The target was thioredoxin from Aphanomyces.

Target sequence: MTVHEKAFESAADFKAEITKPEYNDKLIIVDFTATWCGPCQAIKPALHDLATAEAGVVFFAIDVDDSDGASGELGISAMPTFHAYKNGNKVGEVVGASIDKLKALVATHK

Starting antibody Fv, with heavy and light chains each numbered sequentially: VH: EVQLQQSGAELVKPGASVKLSCTASGFPIKNHFMHWVKQRPEQGLEWIGRIHIGLGLIKYDPKFQGKATITADTSSNTAYLQLSSLTSEDTAVYYCARLGLRGYWGQGTTLTVSS VL: DIVLTQSQKFMSTSVGDRVSVTCKASQNIYKNLAWYQQKPGQSPKALIYSATNRYSGVPDRFTGSGSGTDFTLTISNVQSEDLAEYFCQQSYSVPRTFGGGTKLEIK

A model of the two together, with the target as the first chain:
Amino acid sequence: MTVHEKAFESAADFKAEITKPEYNDKLIIVDFTATWCGPCQAIKPALHDLATAEAGVVFFAIDVDDSDGASGELGISAMPTFHAYKNGNKVGEVVGASIDKLKALVATHK
Amino acid sequence: EVQLQQSGAELVKPGASVKLSCTASGFPIKNHFMHWVKQRPEQGLEWIGRIHIGLGLIKYDPKFQGKATITADTSSNTAYLQLSSLTSEDTAVYYCARLGLRGYWGQGTTLTVSS
Amino acid sequence: DIVLTQSQKFMSTSVGDRVSVTCKASQNIYKNLAWYQQKPGQSPKALIYSATNRYSGVPDRFTGSGSGTDFTLTISNVQSEDLAEYFCQQSYSVPRTFGGGTKLEIK
């Protein structure tokens, strides 16, 4: 599977997307990222590898320059930040570019 | 409806400082990057910098470092651009803008620096 | 700093024509490019983000294309209200930079 680039004007629009029936019972990992963020860019190959290995997990990438309102409403204050959602609810997060912590989060909730 | 309302035209003397304002309606500025852009007829558009209070981010173009100070006040939903040690090179139209998924620009503030 | 070059400073066209405005970046910026329209006496208006995506409310006759270093804004079926200056802007790095602009005149 790939990491799907998504953009949302608001947290409400984001919430509407992650509650669609196509995501029922699936873990959604959201990468809050920016092109100017070195650690954000450095982790992307490993994130892509994880997305390929975890075919049942949905991966989004949200650029905070495009989705600044949604990111701010969702409480993002450091880059990168990863959120985990399942059935519309936040079930975990990783702040910072740690692929090992992200793999553990995925293993816990998948 | 989203609107960015900028303060009125300024005529100031060299060496002074000025503080331009940009009041937003229709959205809380703490959740958006608020950008400032300088426009002169022969120089085009120059990005000054931006602030995002919620993300804790502020950045300037290096050539405006020391010239420009960008701040924001969430209680009045207003972003500010302060320009110091004014010279004739600071004569321009200054825009505030929100440039995320939807691009909104204020109407511009004309600053004239004249002895 | 990333330099954006709009090699055509002026273009003239007629209502109903198709016109293309080009923008070249000094390095790979992937698809991190926006297009703006500034009509005489007005503030800029956003047209395109991420090289190809129209902002809400922008007519579909405005099309963005390209990636990497070469980008194009195409206006099909040009209308009299398209009289404006068109700027590209990169969103890949800080400081943000703009192209020098292309003024479109409508005969």

All structures and outcomes described here are computed predictions, and none has been confirmed by experiment.

## Candidate 1

Heavy H32Y + L99A changed a CDR-H1 histidine that hydrogen-bonded to target Asp68 and lay against Asp68 and Gly69, and a CDR-H3 leucine that grazed target Asp65. The pair was predicted to be severely damaging. No reliable complex emerged, so neither substitution could be blamed individually. Heavy Leu99 may have supported its loop despite its marginal contact.

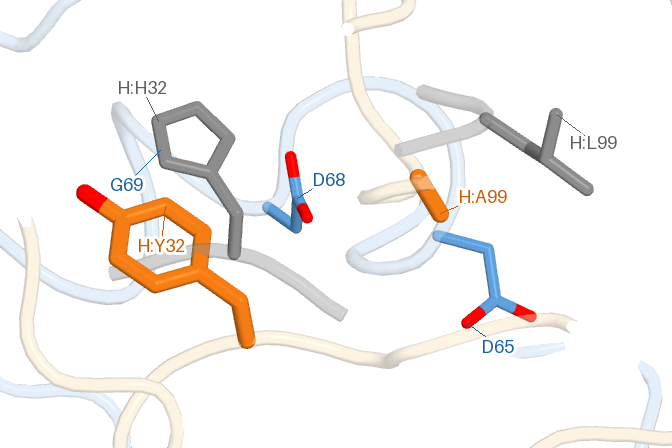
Heavy H32Y + L99A near target Asp65, Asp68 and Gly69, with old side chains gray, new ones orange and target residues blue. Throughout, dashed lines are the polar contacts of just the one model drawn; a bond that most other predictions lack is treated as absent in the text.

## Candidate 2

Light S91I replaced a CDR-L3 serine that only brushed target Thr35. The calculation strongly disfavored it and could not place the antibody with confidence. A branched hydrocarbon may have been a poor fit beside the target's acidic loop.

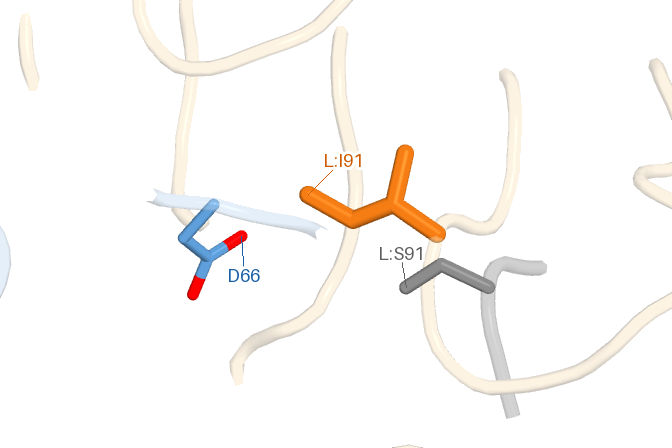
Light S91I with target Asp66.

## Candidate 3

Heavy N31S + light S91R altered the same light serine and a CDR-H1 asparagine, which rested on target Gly72 and made a backbone hydrogen bond with Gly69. The predicted effect was neutral, and the starting design remained the incumbent. Heavy Ser31 kept the backbone bond but lost the packing, while light Arg91 formed a salt bridge with target Asp66. Loss and gain may have canceled.

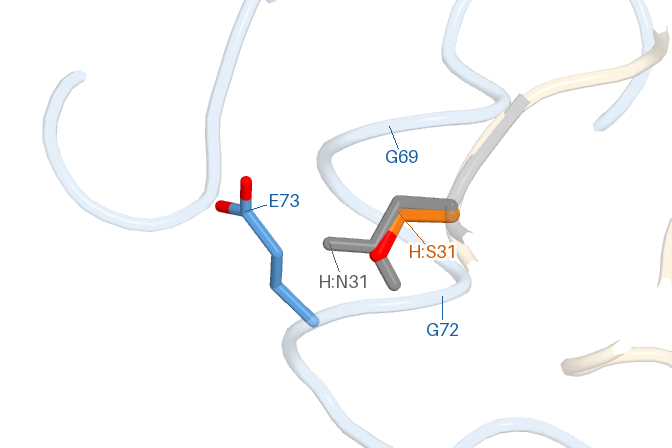
Heavy N31S with target Gly69, Gly72 and Glu73.

## Candidate 4

Heavy G54V added a side chain in CDR-H2, where glycine had scarcely reached target Ile76 and Ser77. It was favored by the calculation and became the incumbent. The valine settled against target Gly72 and Gly75, probably covering surface that their lack of side chains left accessible. The gain came even though heavy Arg98 lost its salt bridge with target Glu9.

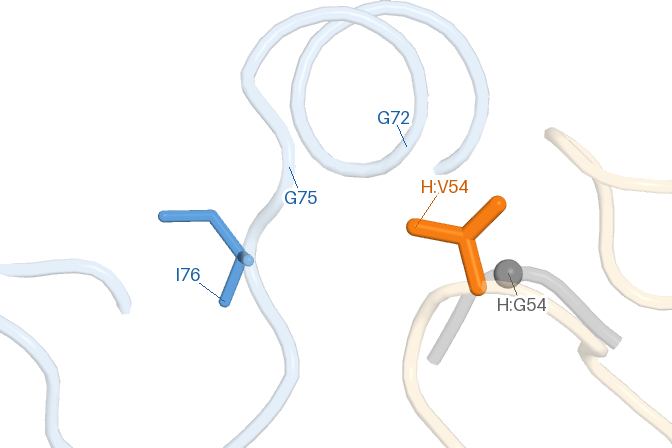
Heavy G54V with target Gly72, Gly75 and Ile76.

## Candidate 5

Heavy V54K + L101F exchanged that valine and a CDR-H3 leucine that packed against target Ala7, Phe8, Glu9 and Asp66, with a backbone hydrogen bond to Asp66. The combination was expected to hurt. Heavy Lys54 made only glancing contact, heavy Phe101 kept the backbone bond but stopped packing on Asp66, and heavy His52 lost a hydrogen bond to the target Asp68 backbone. Poorer fit at either position could have been responsible.

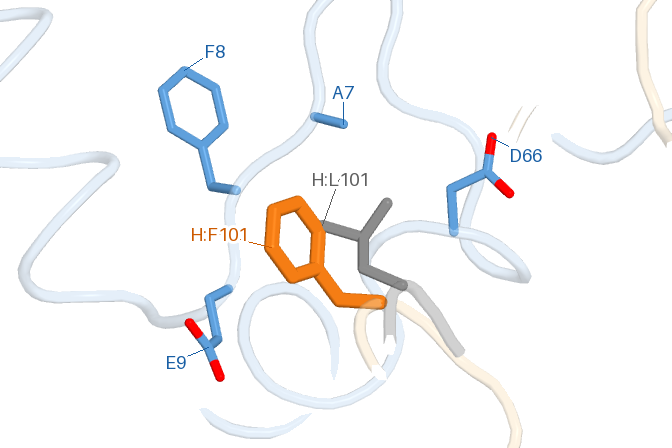
Heavy L101F with target Ala7, Phe8, Glu9 and Asp66.

## Candidate 6

Heavy F33K removed a CDR-H1 phenylalanine that lay across target Asp65 and Asp68 and hydrogen-bonded to Asp68 through its backbone. This was predicted to be highly damaging, and no dependable pose was found. Although lysine complemented the nearby charges, a flexible chain presumably could not replace the ring's broad, rigid surface.

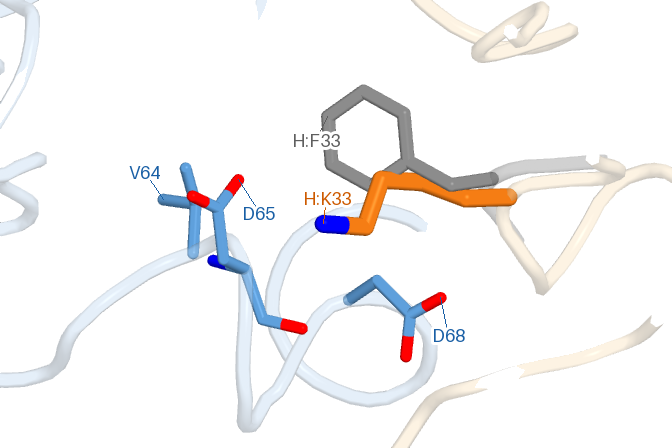
Heavy F33K laid onto the earlier design's pose, with target Val64, Asp65 and Asp68.

## Candidate 7

Heavy G100L + R102L changed two CDR-H3 residues: a glycine skimming target Asp65, Asp66 and Asp68, and an arginine that packed against target Glu9 and formed a salt bridge with it. The calculation heavily disfavored the pair, leaving the binding mode uncertain. Crowding at heavy 100 and loss of charge at heavy 102 were both plausible causes.

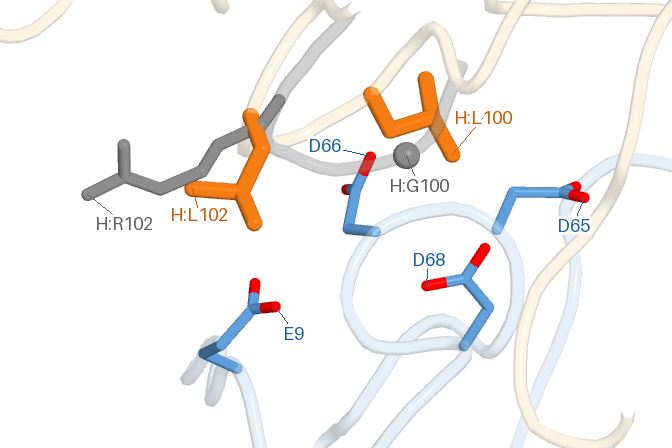
Heavy G100L + R102L with target Glu9, Asp65, Asp66 and Asp68.

## Candidate 8

Heavy L55F + L101H replaced the CDR-H2 leucine touching target Val64 and Ile76 and the CDR-H3 leucine spanning target Ala7 to Glu9 and Asp66. Together they were expected to hurt badly. Without a trustworthy structure the cause stayed open, though flat rings may have fitted poorly where branched aliphatic side chains had sat.

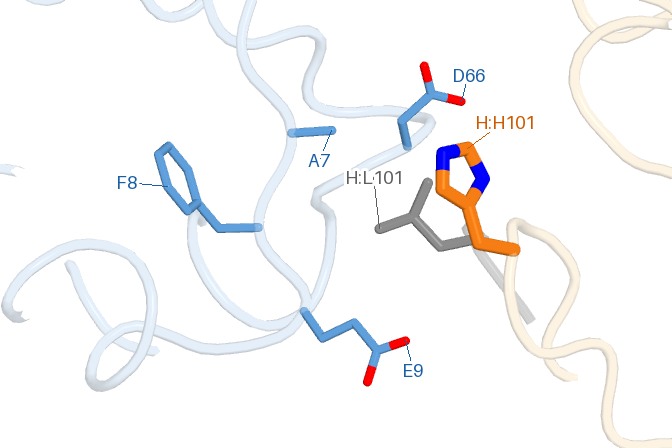
Heavy L101H laid onto the earlier design's pose, with target Ala7, Phe8, Glu9 and Asp66.

## Candidate 9

Heavy V54L + L101R enlarged the valine on target Gly72 and Gly75 and put a charge in place of the leucine beside target Phe8. The predicted damage was large. Heavy Leu54 retained only Gly72, and heavy Arg101 gave up Phe8, Glu9 and the backbone bond to Asp66. New hydrogen bonds from heavy Asn31 to target Glu73 and heavy His32 to target Asp68 did not compensate. The disrupted CDR-H3 contacts seemed the likelier cause.

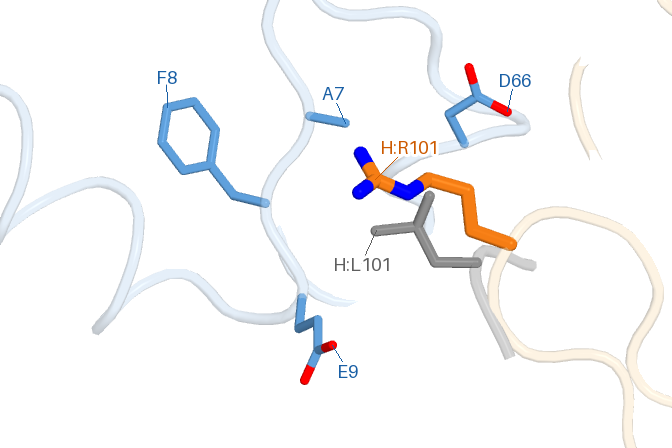
Heavy L101R with target Ala7, Phe8, Glu9 and Asp66.

## Candidate 10

Heavy N31F + light S91R replaced the asparagine, now lying on target Gly72 and Glu73, and the serine, now just reaching target Asp65. The pair was predicted to be advantageous and became the incumbent. Heavy Phe31 kept the helix contacts and the backbone bond to target Gly69, and light Arg91 paired with target Asp66, although heavy Val54 left target Gly75. Broader helix coverage and charge complementarity could both have contributed. Candidate 3 hinted that the residue at heavy 31 mattered, but it had lacked heavy Val54.

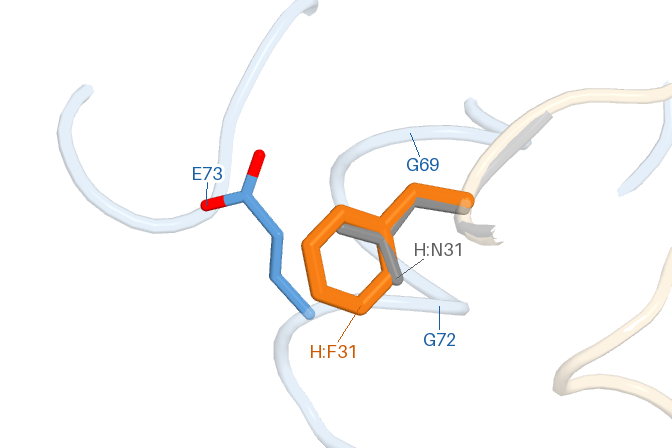
Heavy N31F with target Gly69, Gly72 and Glu73.

## Candidate 11

Heavy F31Y added a hydroxyl to the ring covering target Gly72 and Glu73. It was predicted to be tolerated without benefit, so phenylalanine stayed. Tyrosine reproduced the packing and the backbone bond to target Gly69, suggesting that the ring did the work and the hydroxyl added little.

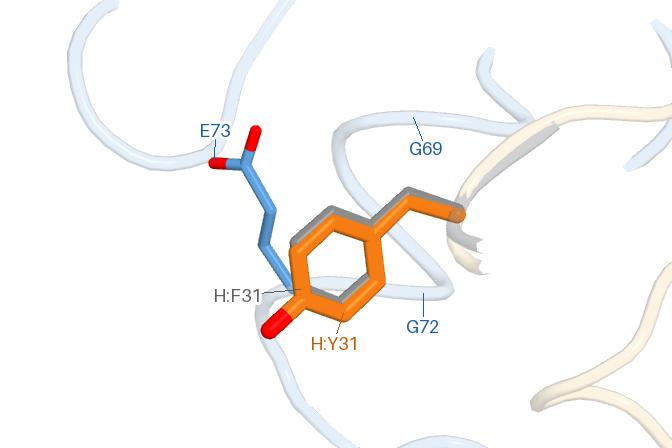
Heavy F31Y with target Gly69, Gly72 and Glu73.

## Candidate 12

Heavy R102Y + light Y92R changed the arginine paired with target Glu9 and a CDR-L3 tyrosine that packed on target Thr35 and hydrogen-bonded to it through the backbone. The calculation disfavored this candidate. Light Arg92 preserved both Thr35 interactions, while heavy Tyr102 touched Glu9 without a salt bridge. Losing the positive charge there was a likely cost, though the light substitution could not be excluded.

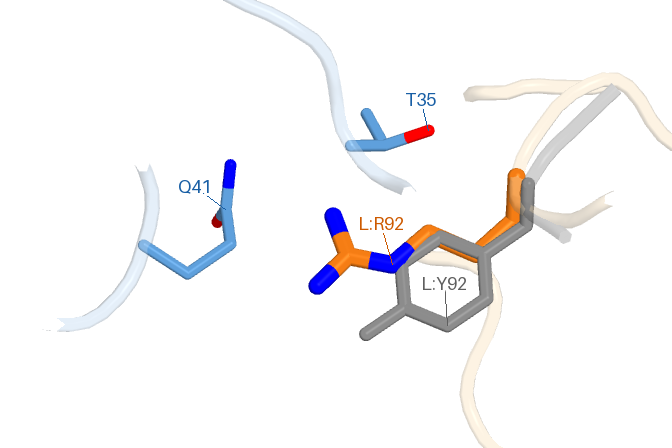
Light Y92R with target Thr35 and Gln41.

## Candidate 13

Heavy V54I + R102K made conservative changes to the valine on target Gly72 and the arginine on target Glu9. The calculation was essentially indifferent, and the incumbent stood. Heavy Ile54 still met Gly72, and heavy Lys102 still touched Glu9, but the salt bridge disappeared, as did heavy Leu101's packing on Glu9. A nearby positive charge may therefore have mattered more than an exact ion pair.

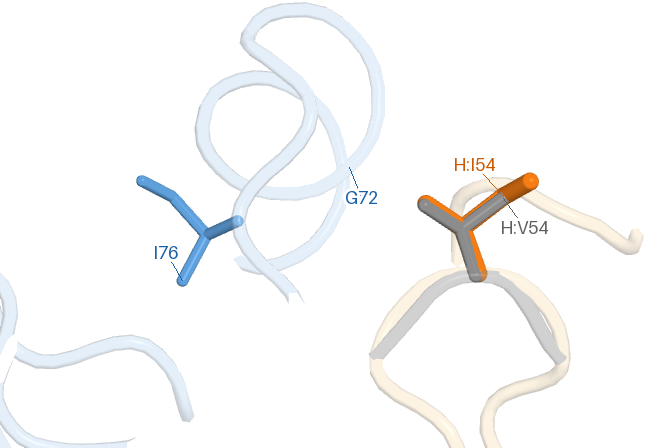
Heavy V54I with target Gly72 and Ile76.

## Candidate 14

Heavy F31I + F33I removed the rings lying on target Gly72 and Glu73 and on target Asp65 and Asp68, respectively. This was strongly disfavored by the calculation. Both isoleucines kept those packing partners, but heavy 31 lost its backbone bond to target Gly69. CDR-H2 also rearranged: heavy His52 lost its bond to target Asp68, Val54 left target Gly72, and Leu55 traded target Val64 for Trp36, Ser77 and Ala78. Hydrophobicity without aromatic shape was apparently insufficient at one or both positions.

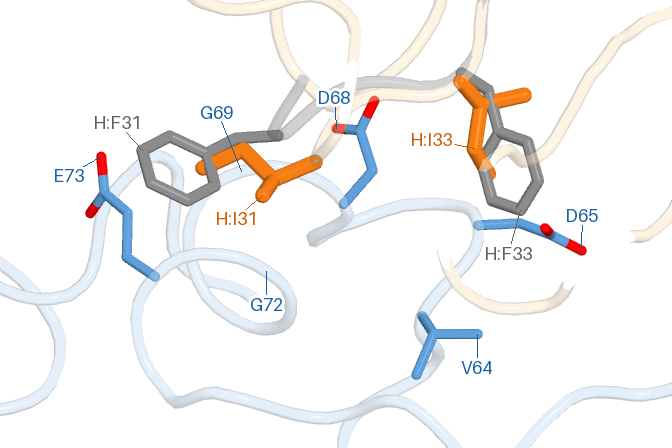
Heavy F31I + F33I with target Val64, Asp65, Asp68, Gly69, Gly72 and Glu73.

## Candidate 15

Heavy H32Y + R50F replaced the histidine hydrogen-bonded to target Asp68 and a CDR-H2 arginine that formed a salt bridge with target Asp65. The pair was expected to help and became the incumbent.

Heavy Tyr32 packed on target Asp68 and Gly69 without the hydrogen bond. Heavy Phe50 met target Trp36, heavy Phe33 gained Trp36 and Val64, and heavy Val54 moved from target Gly72 to Ser77. Aromatic packing around the tryptophan plausibly outweighed the lost polar contacts, which included those of heavy Phe31 and His52 to the target backbone. The result also cast suspicion on heavy L99A in candidate 1, although the backgrounds differed.

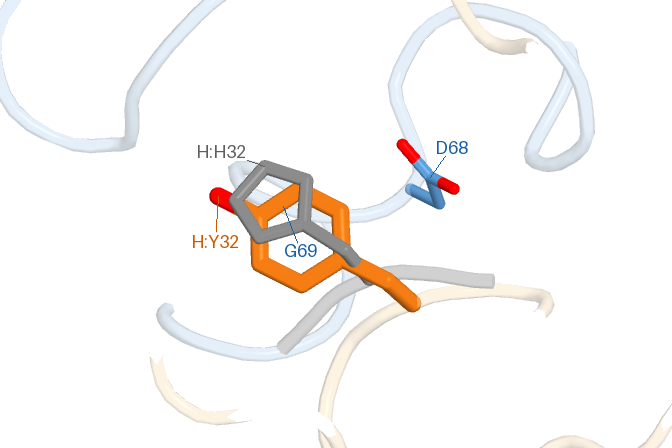
Heavy H32Y with target Asp68 and Gly69.

## Candidate 16

Heavy F31E + G100N changed the ring on target Gly72 and Glu73 and the glycine grazing target Asp65, Asp66 and Asp68. They were predicted to be very damaging. Heavy Glu31 kept Gly72 but brought its negative charge close to Glu73, a likely source of repulsion. Heavy Asn100 packed on Asp66 and Asp68 and hydrogen-bonded to the latter, and heavy Lys59 reached target Trp36, but these gains did not rescue the candidate.

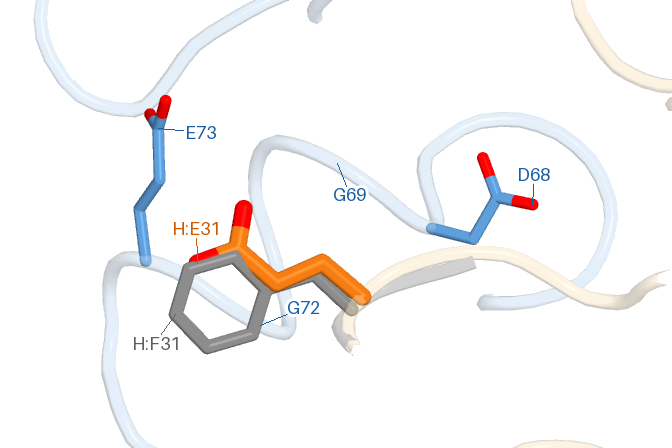
Heavy F31E with target Asp68, Gly69, Gly72 and Glu73.

## Candidate 17

Light R91G removed an arginine that by now only brushed target Thr35, Asp65 and Asp66. The substitution was expected to hurt. Glycine remained marginally near Thr35 and Asp65 and lost Asp66. Such faint contacts explained little, but arginine may have supplied longer-range attraction to the acidic loop, or glycine may have loosened CDR-L3.

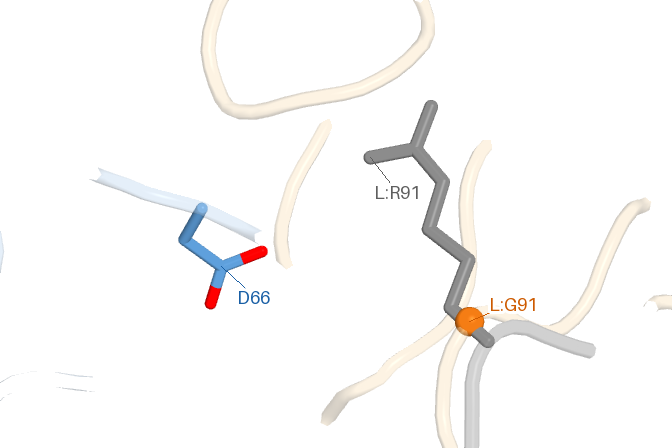
Light R91G with target Asp66.

## Candidate 18

Heavy Y32L + L101F replaced the tyrosine on target Asp68 and Gly69 and the leucine against target Ala7, Phe8, Glu9 and Asp66. The calculation disfavored the pair. Heavy Leu32 hardly reached its partners, and heavy Phe101 again lost the Asp66 packing. Heavy Phe31 left target Glu73, and heavy Leu55 left target Ile76. These losses probably outweighed new contacts from heavy Phe27 to target Gly69 and Glu73 and a salt bridge from heavy Arg98 to target Asp68.

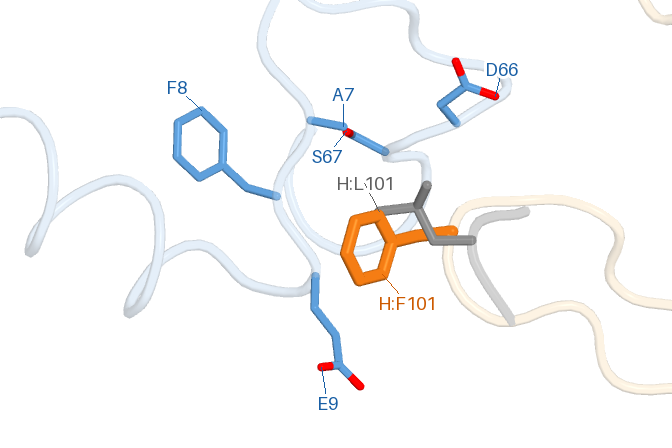
Heavy L101F with target Ala7, Phe8, Glu9, Asp66 and Ser67.

## The resulting design

Candidate 15 was the best overall, carrying heavy N31F + H32Y + R50F + G54V and light S91R. It was very strongly favored over the starting design, and its interface was predicted with confidence.

Final sequence: VH: EVQLQQSGAELVKPGASVKLSCTASGFPIKFYFMHWVKQRPEQGLEWIGFIHIVLGLIKYDPKFQGKATITADTSSNTAYLQLSSLTSEDTAVYYCARLGLRGYWGQGTTLTVSS VL: DIVLTQSQKFMSTSVGDRVSVTCKASQNIYKNLAWYQQKPGQSPKALIYSATNRYSGVPDRFTGSGSGTDFTLTISNVQSEDLAEYFCQQRYSVPRTFGGGTKLEIK

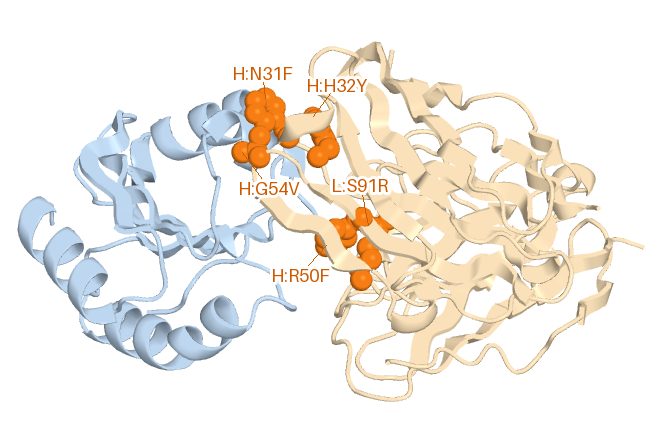
The whole final complex, with the target pale blue, the binder pale orange and side chains that differ from the start as orange spheres.

## What the target wants

The predictions favored aromatic coverage of the target's helix and neighboring loops. Phenylalanine or tyrosine suited heavy 31, over target Gly72 and Glu73, and tyrosine sat well at heavy 32, over Asp68 and Gly69. Heavy Phe33 spanned target Trp36, Val64, Asp65 and Asp68, while heavy Phe50 and Leu57 and light Val94 also gathered around Trp36.

Aliphatic side chains were preferred on either side. Valine or isoleucine suited heavy 54, and heavy Leu55 covered target Ile76 through Met79. Heavy Leu101 fitted against target Ala7 to Glu9 and Asp66, and every candidate replacing it fared worse, though each carried another substitution.

Positive charge was favored at selected sites: arginine or lysine at heavy 102 near target Glu9, and arginine at light 91 near Asp66. Light Arg96, never varied, held a salt bridge to target Asp65, and light Tyr92 contacted Thr35.

The clearest predicted liabilities were lysine at heavy 33 and isoleucine or glycine at light 91. Paired substitutions also argued, less conclusively, against an acid facing target Glu73, stripping the rings from CDR-H1, shrinking heavy Leu99 or enlarging heavy Gly100. Despite the target's acidic surface, the predictions favored keeping well-fitted packing residues over exchanging them for positive charges.